The target is the mitochondrial 22 kDa heat shock protein of Phtheirospermum japonicum, or possibly one domain of it. Its site spans several strands and two acidic loops, with a small hydrophobic patch among the charges.

Target sequence: MSRYMKLKHTDDALHLRFFMPGVAKEDAKVYLDKSELVAEGVKEKDFEDDKDDYMLRFRIHLPMHHVKANAITTEMKNGALKVCVPLINAQLLQPCF

Starting nanobody: QVQLVESGGGLVQAGGTLKLSCAASGSISSLYSMAWYRQAPGKQRELVASILSPDMNYYADSVKGRFTISKDNAENTLYLRMNSLKPEDTAVYYCKATYRRGDRAKKYWGQGTQVTVSS

This is the structural model for those sequences.
């Protein structure tokens, strides 16, 4: 789990990175399920004779009382899904990416 | 099996507007995502727009501010409203849908609809 997901806590936000090679931008989703952030992706099958593509799913518990859930942003770059979860009381206009 | 049927393409003058539709039919599986792609003659198929999450849509840089993707969940229909069309937007436009089946997913493509923008 930890080799495929990284978390960094700054003064303004939680920054998450999920390793998702082979996942197209239109196939990556981030949403909240109760107190968990869920990141999903559709990974292209490894071999042409595989039947279907794979679903990737990552879950991480968020301190929901400390984050602005409605302000979560995402970026797909270099095979990684980056997620920025702003903290409550973050006052500065700092870009997440 | 899922079938995707695109419509709404045609010939339009530069600066014009078109609205593409993609009706999905025959599906019992959970829909995971939908997107519009396009392919110009002699070029690779490229992502134009997708519904990334309930609160976020993706747009290629070349279409931002001009195109709007939307979905009618009751009719299971994806739309692409294209404003301020340019000759460079001339392409066959394809709908793609991805359906979740447990820990696997399956992708479906429509047959495409031609958009031609004259100068």
């Amino acid at each position: 789990m930890s080799r495929y997901m990284k978390l960094k806590h700054t003064d303004d936000a939680l920054h998450l990175r999920f390793f998702m090679p082979g996942v197209a931008k239109e196939d990556a989703k981030v949403y909240l399920d109760k107190s968990e952030l869920v990141a999903e992706g559709v990974k292209e099958k490894d071999f042409e004779d595989d039947k279907d593509d794979y679903m990737l799913r990552f879950r991480i518990h968020l301190p929901m009382h400390h984050v602005k859930a409605n302000a979560i942003t995402t970026e797909m770059k270099n095979g990684a899904l980056k997620v920025c979860v702003p903290l409550i009381n973050a006052q500065l206009l700092q870009p997440c990416f | 099996q899922v079938q995707l049927v695109e419509s709404g393409g045609g010939l339009v003058q530069a600066g014009g507007t078109l609205k593409l539709s993609c009706a999905a039919s025959g599906s019992i599986s959970s829909l995971y995502s939908m997107a519009w792609y396009r392919q110009a003659p002699g070029k690779q198929r490229e992502l134009v727009a997708s519904i990334l999450s309930p609160d976020m849509n993706y747009y290629a840089d070349s279409v931002k501010g001009r195109f709007t993707i939307s979905k009618d969940n009751a009719e299971n229909t994806l739309y692409l409203r294209m404003n301020s069309l340019k000759p460079e937007d001339t392409a066959v436009y394809y709908c793609k849908a991805t359906y979740r089946r447990g820990d696997r997913a399956k992708k479906y493509w429509g047959q495409g609809t031609q958009v031609t923008v004259s100068s």

Numbering runs sequentially along each chain, without an antibody scheme. The target's loops carry Glu26 and Asp27 on one side and Asp52 and Asp53 on the other, and Val42 and Met55 form the patch. All structures and binding changes here are computed predictions, not observations. Mutations are always in the nanobody, and "the parent" is the best design so far.

The first variant combines Lys96→Trp and Arg100→Ile in CDR3. Lys96 forms salt bridges with the target's Glu26 and Asp27, and Arg100 with Glu40. The model suggests that affinity ends up far lower than before. No reliable pose emerges, but removing two positive charges that face acidic residues is a plausible cause.

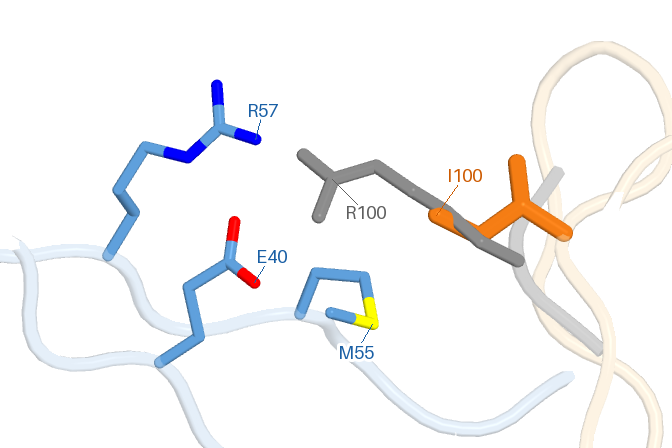
Arg100→Ile laid onto the parent's pose, with the old side chain gray, the new one orange, and target Glu40, Met55 and Arg57 blue. Dashes in these pictures mark polar contacts in a single prediction; the description keeps to bonds found in a majority of the models.

Next come Ala35→Tyr in CDR1 and Ala105→Val in CDR3. Ala35 rests against target Glu26, while Ala105 touches Val42 and Met55 and shares a backbone hydrogen bond with Asp53. If we introduce both, we see much looser predicted binding. The model cannot place this variant confidently; either alanine may occupy a space too small for its replacement.

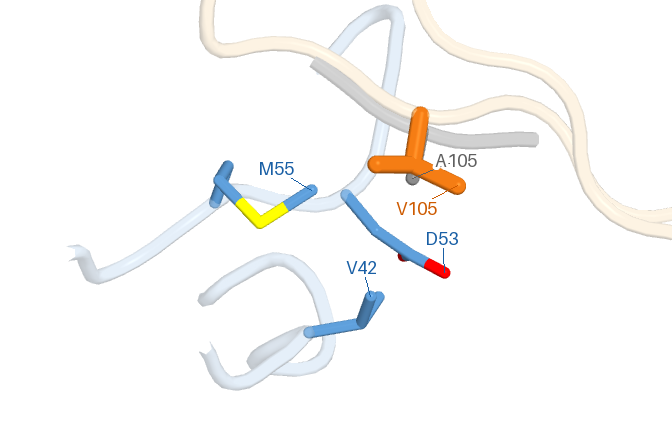
Ala105→Val beside target Val42, Asp53 and Met55.

Another variant pairs Ala105→Tyr with Leu52→Ile in CDR2, where the leucine leans on target Glu26. Against the parent, it is predicted to bind more weakly. There is no dependable pose to inspect, though a ring in place of a methyl could crowd the patch.

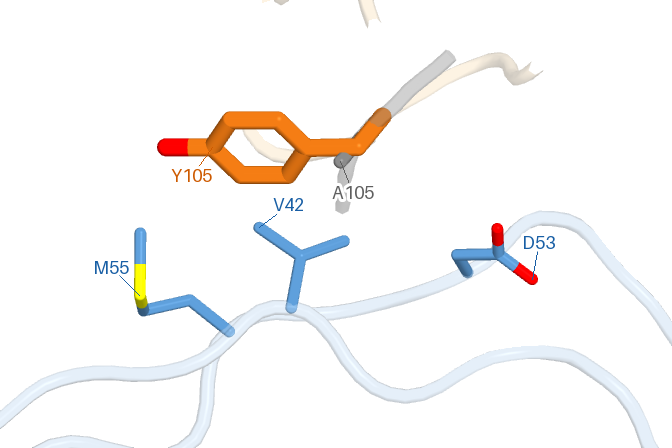
Ala105→Tyr with target Val42, Asp53 and Met55.

Ala105→Asn comes with Lys107→His, which replaces a lysine bridging the target's Asp27 and Asp53. Our model suggests that this severely hinders recognition. The pose is uncertain, but histidine is mostly neutral and would be a poor substitute in those salt bridges, while asparagine brings a polar group to a hydrophobic spot.

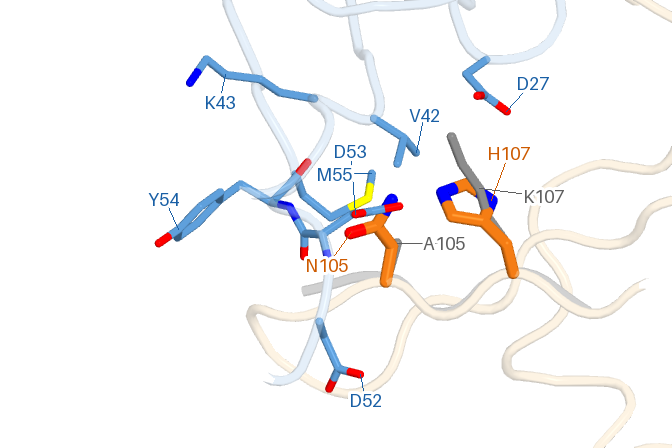
Ala105→Asn and Lys107→His laid onto the parent's pose, near target Asp27, Val42, Asp53 and Met55.

Now take Tyr32→Asp in CDR1 and Tyr58→Gln in CDR2. Tyr32 lies across the target's Asp27, Lys29, Glu40, Val42 and Met55, and Tyr58 touches Lys25. The mutations yield a far looser binder in the prediction, with no convincing pose. Aspartate would give up the ring's broad contact and put a negative charge near two others.

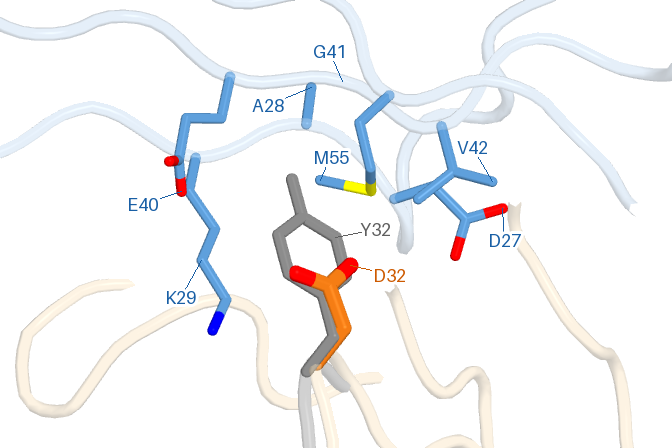
Tyr32→Asp laid onto the parent's pose, among target Asp27, Lys29, Glu40, Val42 and Met55.

Tyr32→Trp changes the same ring, alongside Lys106→Arg in CDR3, where the lysine only grazes target Asp52. According to the prediction, the pair makes the binder better at holding the target, so this becomes the parent. Trp32 covers the tyrosine's footprint, adds Ala28 and hydrogen-bonds to Glu40, while Arg106 forms a salt bridge with Asp52. Either the larger ring or the new charge pair could be responsible.

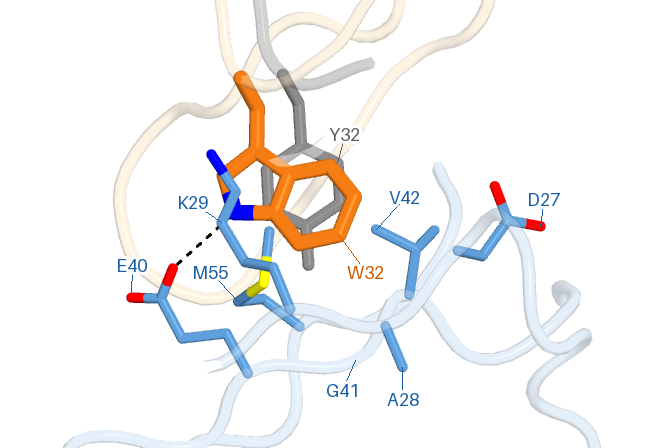
Tyr32→Trp among target Asp27, Ala28, Lys29, Glu40, Val42 and Met55.

The following variant carries Ile28→Asp in CDR1 and Tyr58→Asn. Ile28 has no lasting target contact, whereas Tyr58 now touches and hydrogen-bonds to target Lys25. The model puts affinity higher than before, and both mutations carry forward. The contacts do not explain the gain: Asp28 makes no steady contact, Asn58 only brushes Lys25 and Glu26, and the binder's Lys107 loses its bridge to Asp27.

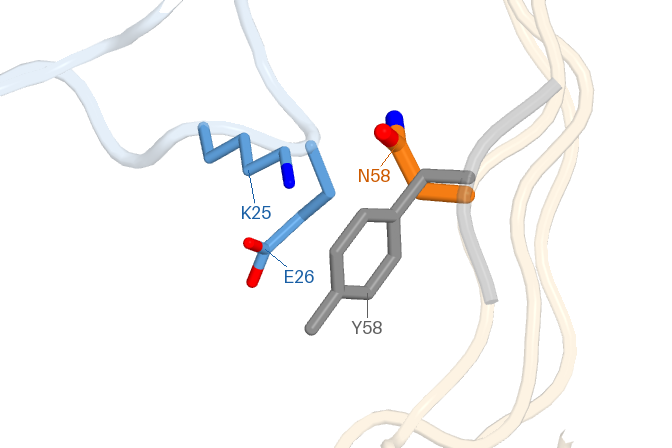
Tyr58→Asn near target Lys25 and Glu26.

Trp32→Leu and Arg100→Phe alter the two residues that engage target Glu40 and also touch Met55. With these in place, we see much looser predicted binding. No pose is trustworthy, but neither new side chain can hydrogen-bond to Glu40, and leucine offers less surface than tryptophan.

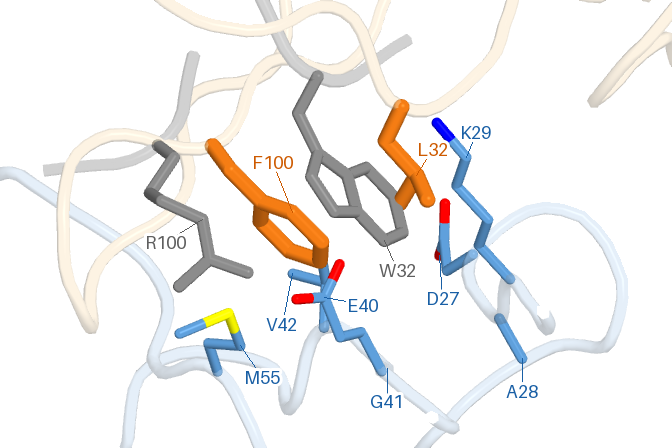
Trp32→Leu and Arg100→Phe around target Lys29, Glu40, Val42 and Met55.

Trp32→Phe is tried with Met56→Gly, which removes a CDR2 side chain resting on target Lys29. Variant and parent are predicted to bind about the same, so the parent stays. Phe32 touches the same residues as tryptophan but lacks the Glu40 hydrogen bond. Gly56 and Leu52 both lose Lys29, while the binder's Gly102 gains a backbone hydrogen bond to Arg57, which may compensate.

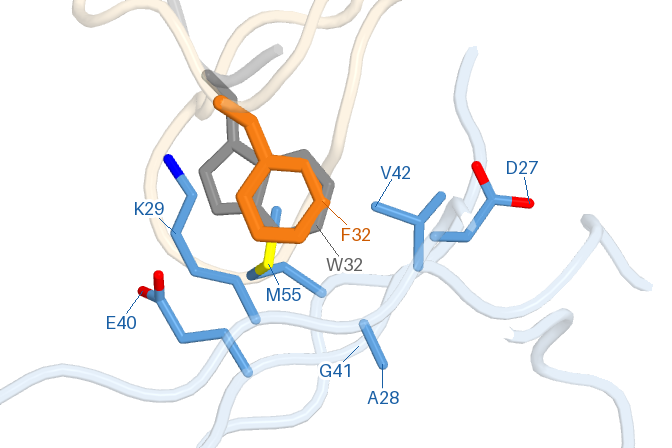
Trp32→Phe among target Asp27, Lys29, Glu40, Val42 and Met55.

Lys96→Arg and Arg100→Lys exchange the basic residues paired with target Asp27 and Glu40, respectively. Our model suggests that recognition is essentially unaffected, and the parent is kept. Both salt bridges survive, so charge seems to matter more here than which side chain supplies it.

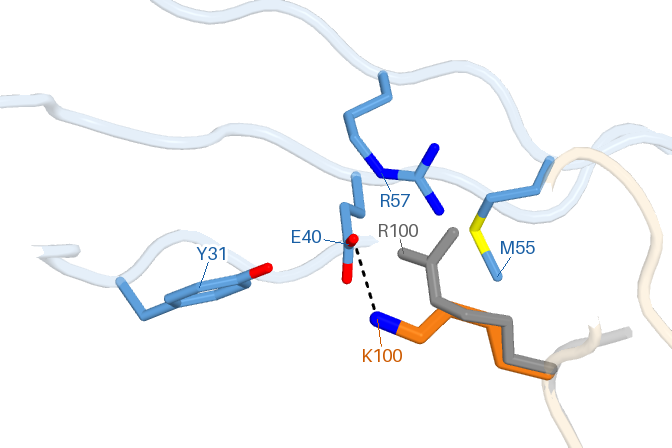
Arg100→Lys beside target Glu40, Met55 and Arg57.

Trp32→Arg replaces the ring over the patch, and Asp103→Leu changes a CDR3 residue that shares a backbone hydrogen bond with target Met55. Together they yield a far looser binder in the model. Leu103 keeps that bond, and Arg32 even forms a salt bridge with Glu40. A charge pair probably cannot replace a broad aromatic face, although Leu103 may also contribute.

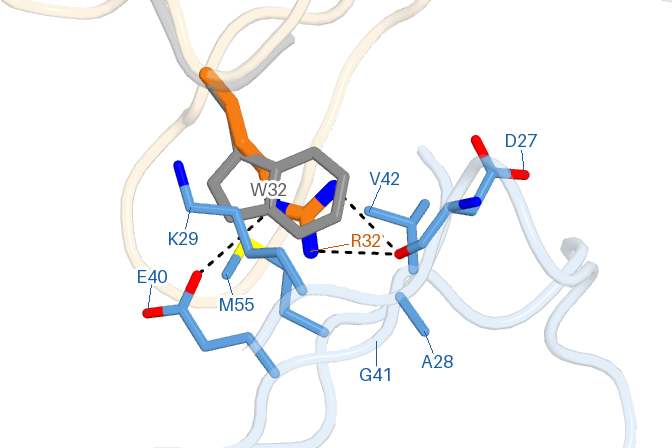
Trp32→Arg with target Asp27, Lys29, Glu40, Val42 and Met55.

Leu52→Ile returns, this time with Arg106→Glu. In this parent, Leu52 contacts target Glu26 and Lys29, with a backbone hydrogen bond to the latter, and Arg106 pairs with Asp52. The prediction makes this variant worse at holding the target. Ile52 only skims Ala28 and Lys29, and Glu106 sets a negative charge beside target Asp52. Lost packing and repulsion are both likely costs.

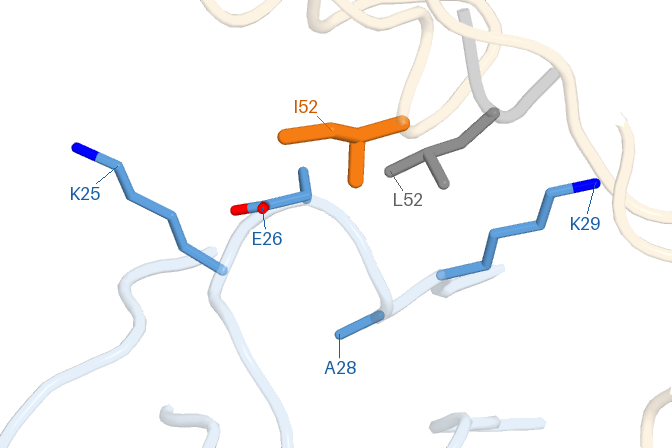
Leu52→Ile near target Glu26, Ala28 and Lys29.

Ser50→Asn and Asn57→Thr both sit in CDR2. Ser50 hardly reaches target Glu26, and Asn57 has no stable contact. The model suggests higher affinity than before, making this the new parent. Asn50 hydrogen-bonds to the backbone of Glu26, and Asn58 settles against that residue, although Lys96 loses its bridge to Asp27. Thr57 still makes no steady contact, so the longer reach of Asn50 is the likelier explanation, though it is not tested alone.

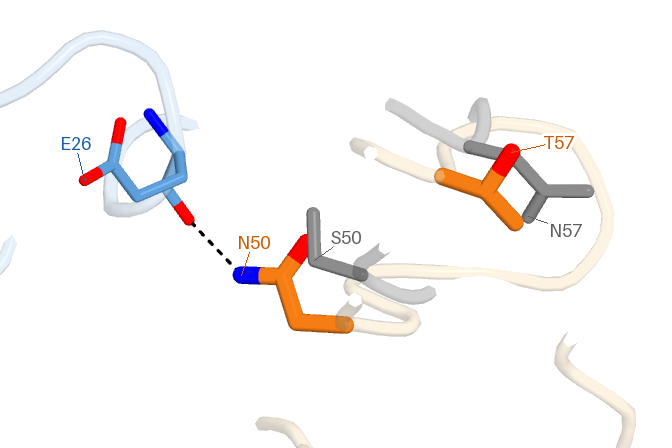
Ser50→Asn and Asn57→Thr, shown with target Glu26.

Trp32→Phe and Ala105→Tyr now alter two residues that both touch target Val42. If we introduce them, predicted binding is much looser. Phe32 loses Met55 and the Glu40 hydrogen bond, while Tyr105 reaches Tyr54 and Met55 but gives up the backbone bond to Asp53. Since phenylalanine was tolerated in another pairing, the tyrosine is the stronger suspect.

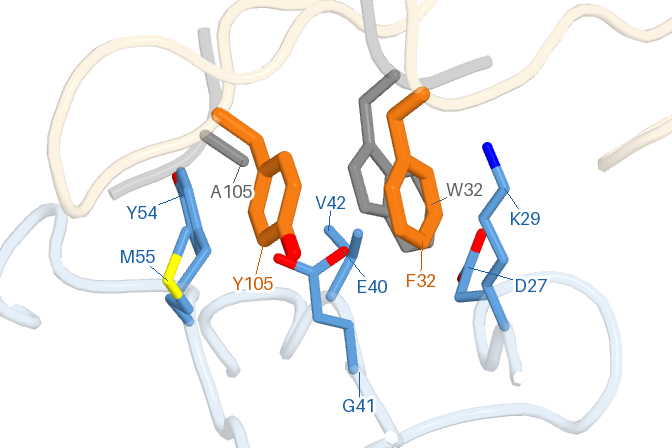
Trp32→Phe and Ala105→Tyr around target Glu40, Val42, Tyr54 and Met55.

Asn50→Asp changes the residue bonded to the backbone of target Glu26, and Arg104→Pro changes a CDR3 residue lying against Asp52 and Tyr54. This variant is expected to bind far more weakly than the parent, and its pose is unresolved. Aspartate could repel Glu26, and proline could distort the stretch of CDR3 that pairs with the target's backbone.

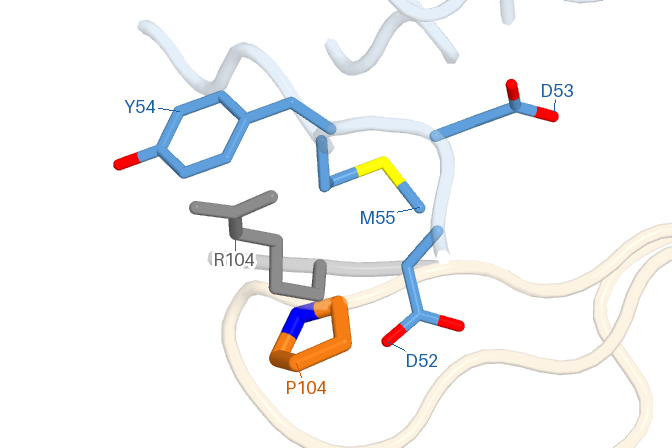
Arg104→Pro beside target Asp52, Asp53, Tyr54 and Met55.

Leu52→Tyr and Ala105→Ile enlarge the residues on target Glu26 and Lys29 and on Val42 and Asp53, respectively. Our model suggests that they greatly hinder recognition. Tyr52 hydrogen-bonds to the backbone of Glu26 and Ala28, but both it and Trp32 lose their backbone bonds to Lys29. Ile105 keeps the Asp53 bond and adds Met55. The extra bulk may shift the binder out of its preferred fit.

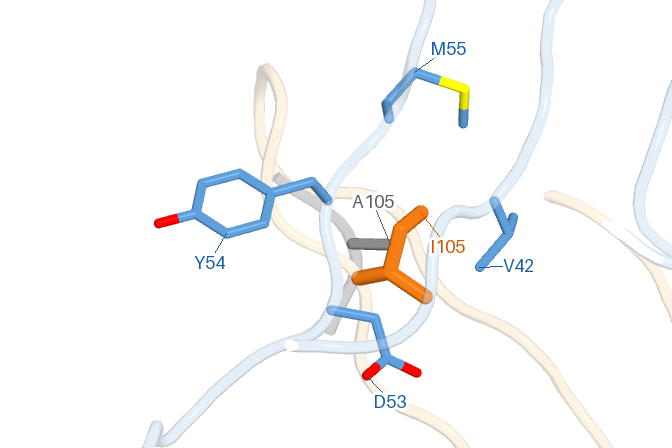
Ala105→Ile against target Val42, Asp53, Tyr54 and Met55.

Leu52→Asn and Asp103→Tyr change residues that make backbone hydrogen bonds to target Lys29 and Met55. They yield a looser binder in the prediction. Both bonds persist, but Asn52 lacks leucine's packing against Glu26, and Asn58 loses that contact too. This may outweigh the salt bridges that Lys96 and Lys107 regain with Asp27.

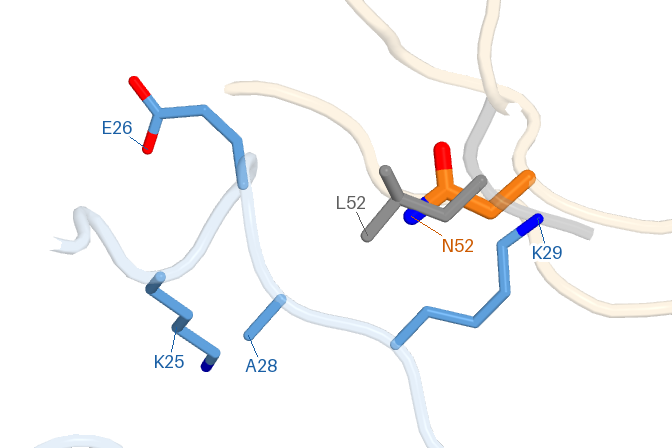
Leu52→Asn near target Glu26, Ala28 and Lys29.

Asp103→Ser and Ala105→Val act on the two CDR3 residues paired with the backbone of target Met55 and Asp53. According to the prediction, the binder becomes worse at holding the target. Ser103 preserves its bond, but Val105 loses the one to Asp53 while gaining contact with Met55. Arg106 also stops packing against Lys51 and Asp52, suggesting that the loop is nudged aside.

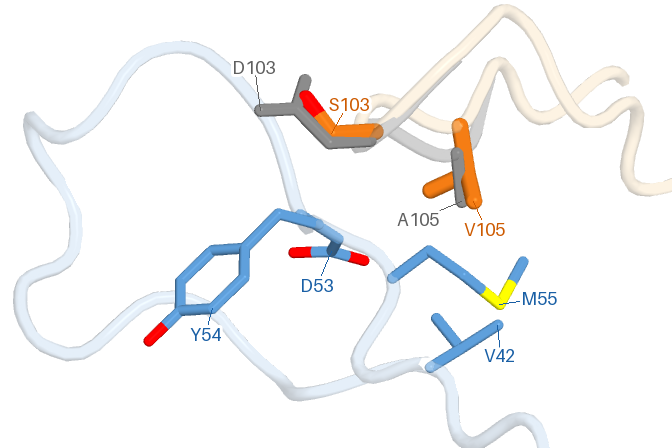
Ala105→Val and Asp103→Ser with target Val42, Asp53, Tyr54 and Met55.

Leu52→Tyr, at the Glu26 and Lys29 contact, is paired with Arg104→Phe, where arginine lies on target Asp52 and Tyr54. The model leaves affinity lower than before. Phe104 keeps both contacts but has no positive charge to offer the acidic loop. Tyr52 again trades leucine's Glu26 packing and Lys29 backbone bond for other hydrogen bonds, apparently a poor exchange.

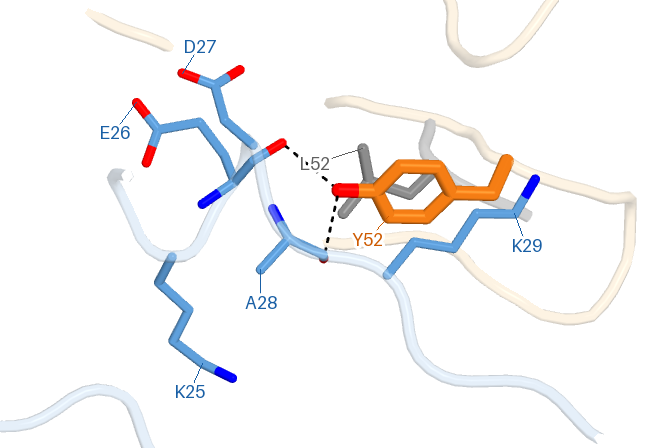
Leu52→Tyr among target Glu26, Ala28 and Lys29.

The best design overall carries Ile28→Asp, Tyr32→Trp, Ser50→Asn, Asn57→Thr, Tyr58→Asn and Lys106→Arg. It is predicted to bind far better than the starting nanobody, and its modelled interface is confident.

Final sequence: QVQLVESGGGLVQAGGTLKLSCAASGSDSSLWSMAWYRQAPGKQRELVANILSPDMTNYADSVKGRFTISKDNAENTLYLRMNSLKPEDTAVYYCKATYRRGDRARKYWGQGTQVTVSS

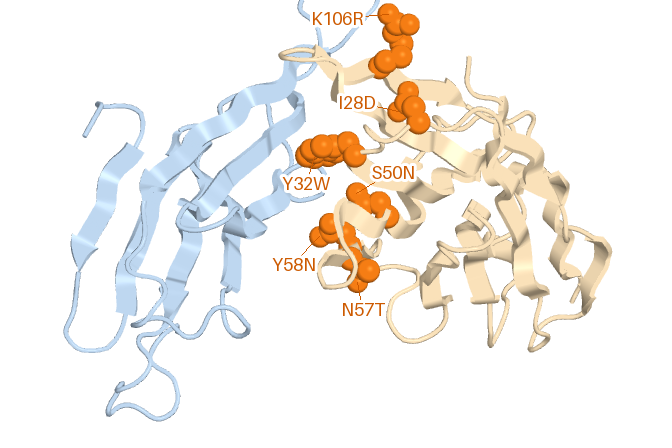
The final complex, with the target pale blue, the binder pale orange, and side chains that differ from the start as orange spheres.

Every mutation came with a partner, so the preferences at single positions are inferences. The predictions favor an aromatic ring at binder position 32, covering the target's Lys29, Glu40, Val42 and Met55. Tryptophan appears in the best design, phenylalanine can be tolerated, and variants with aspartate, leucine or arginine all fare badly. Against the target's Glu26 and Lys29, they favor leucine at binder position 52, supported by neutral asparagines at 50 and 58.

In CDR3, the predictions favor alanine at 105 and intact backbone pairing from 103 and 105 to the target's Met55 and Asp53. Every variant with a larger residue at 105 does worse. They also favor positive charges at 100, 106 and 107, facing the target's Glu40, Asp52 and Asp53, and support keeping basic residues at 96 and 104. Avoid acidic side chains facing the target's acidic loops, proline in the paired stretch of CDR3, and extra bulk at binder positions 52 and 105, even when it adds contacts.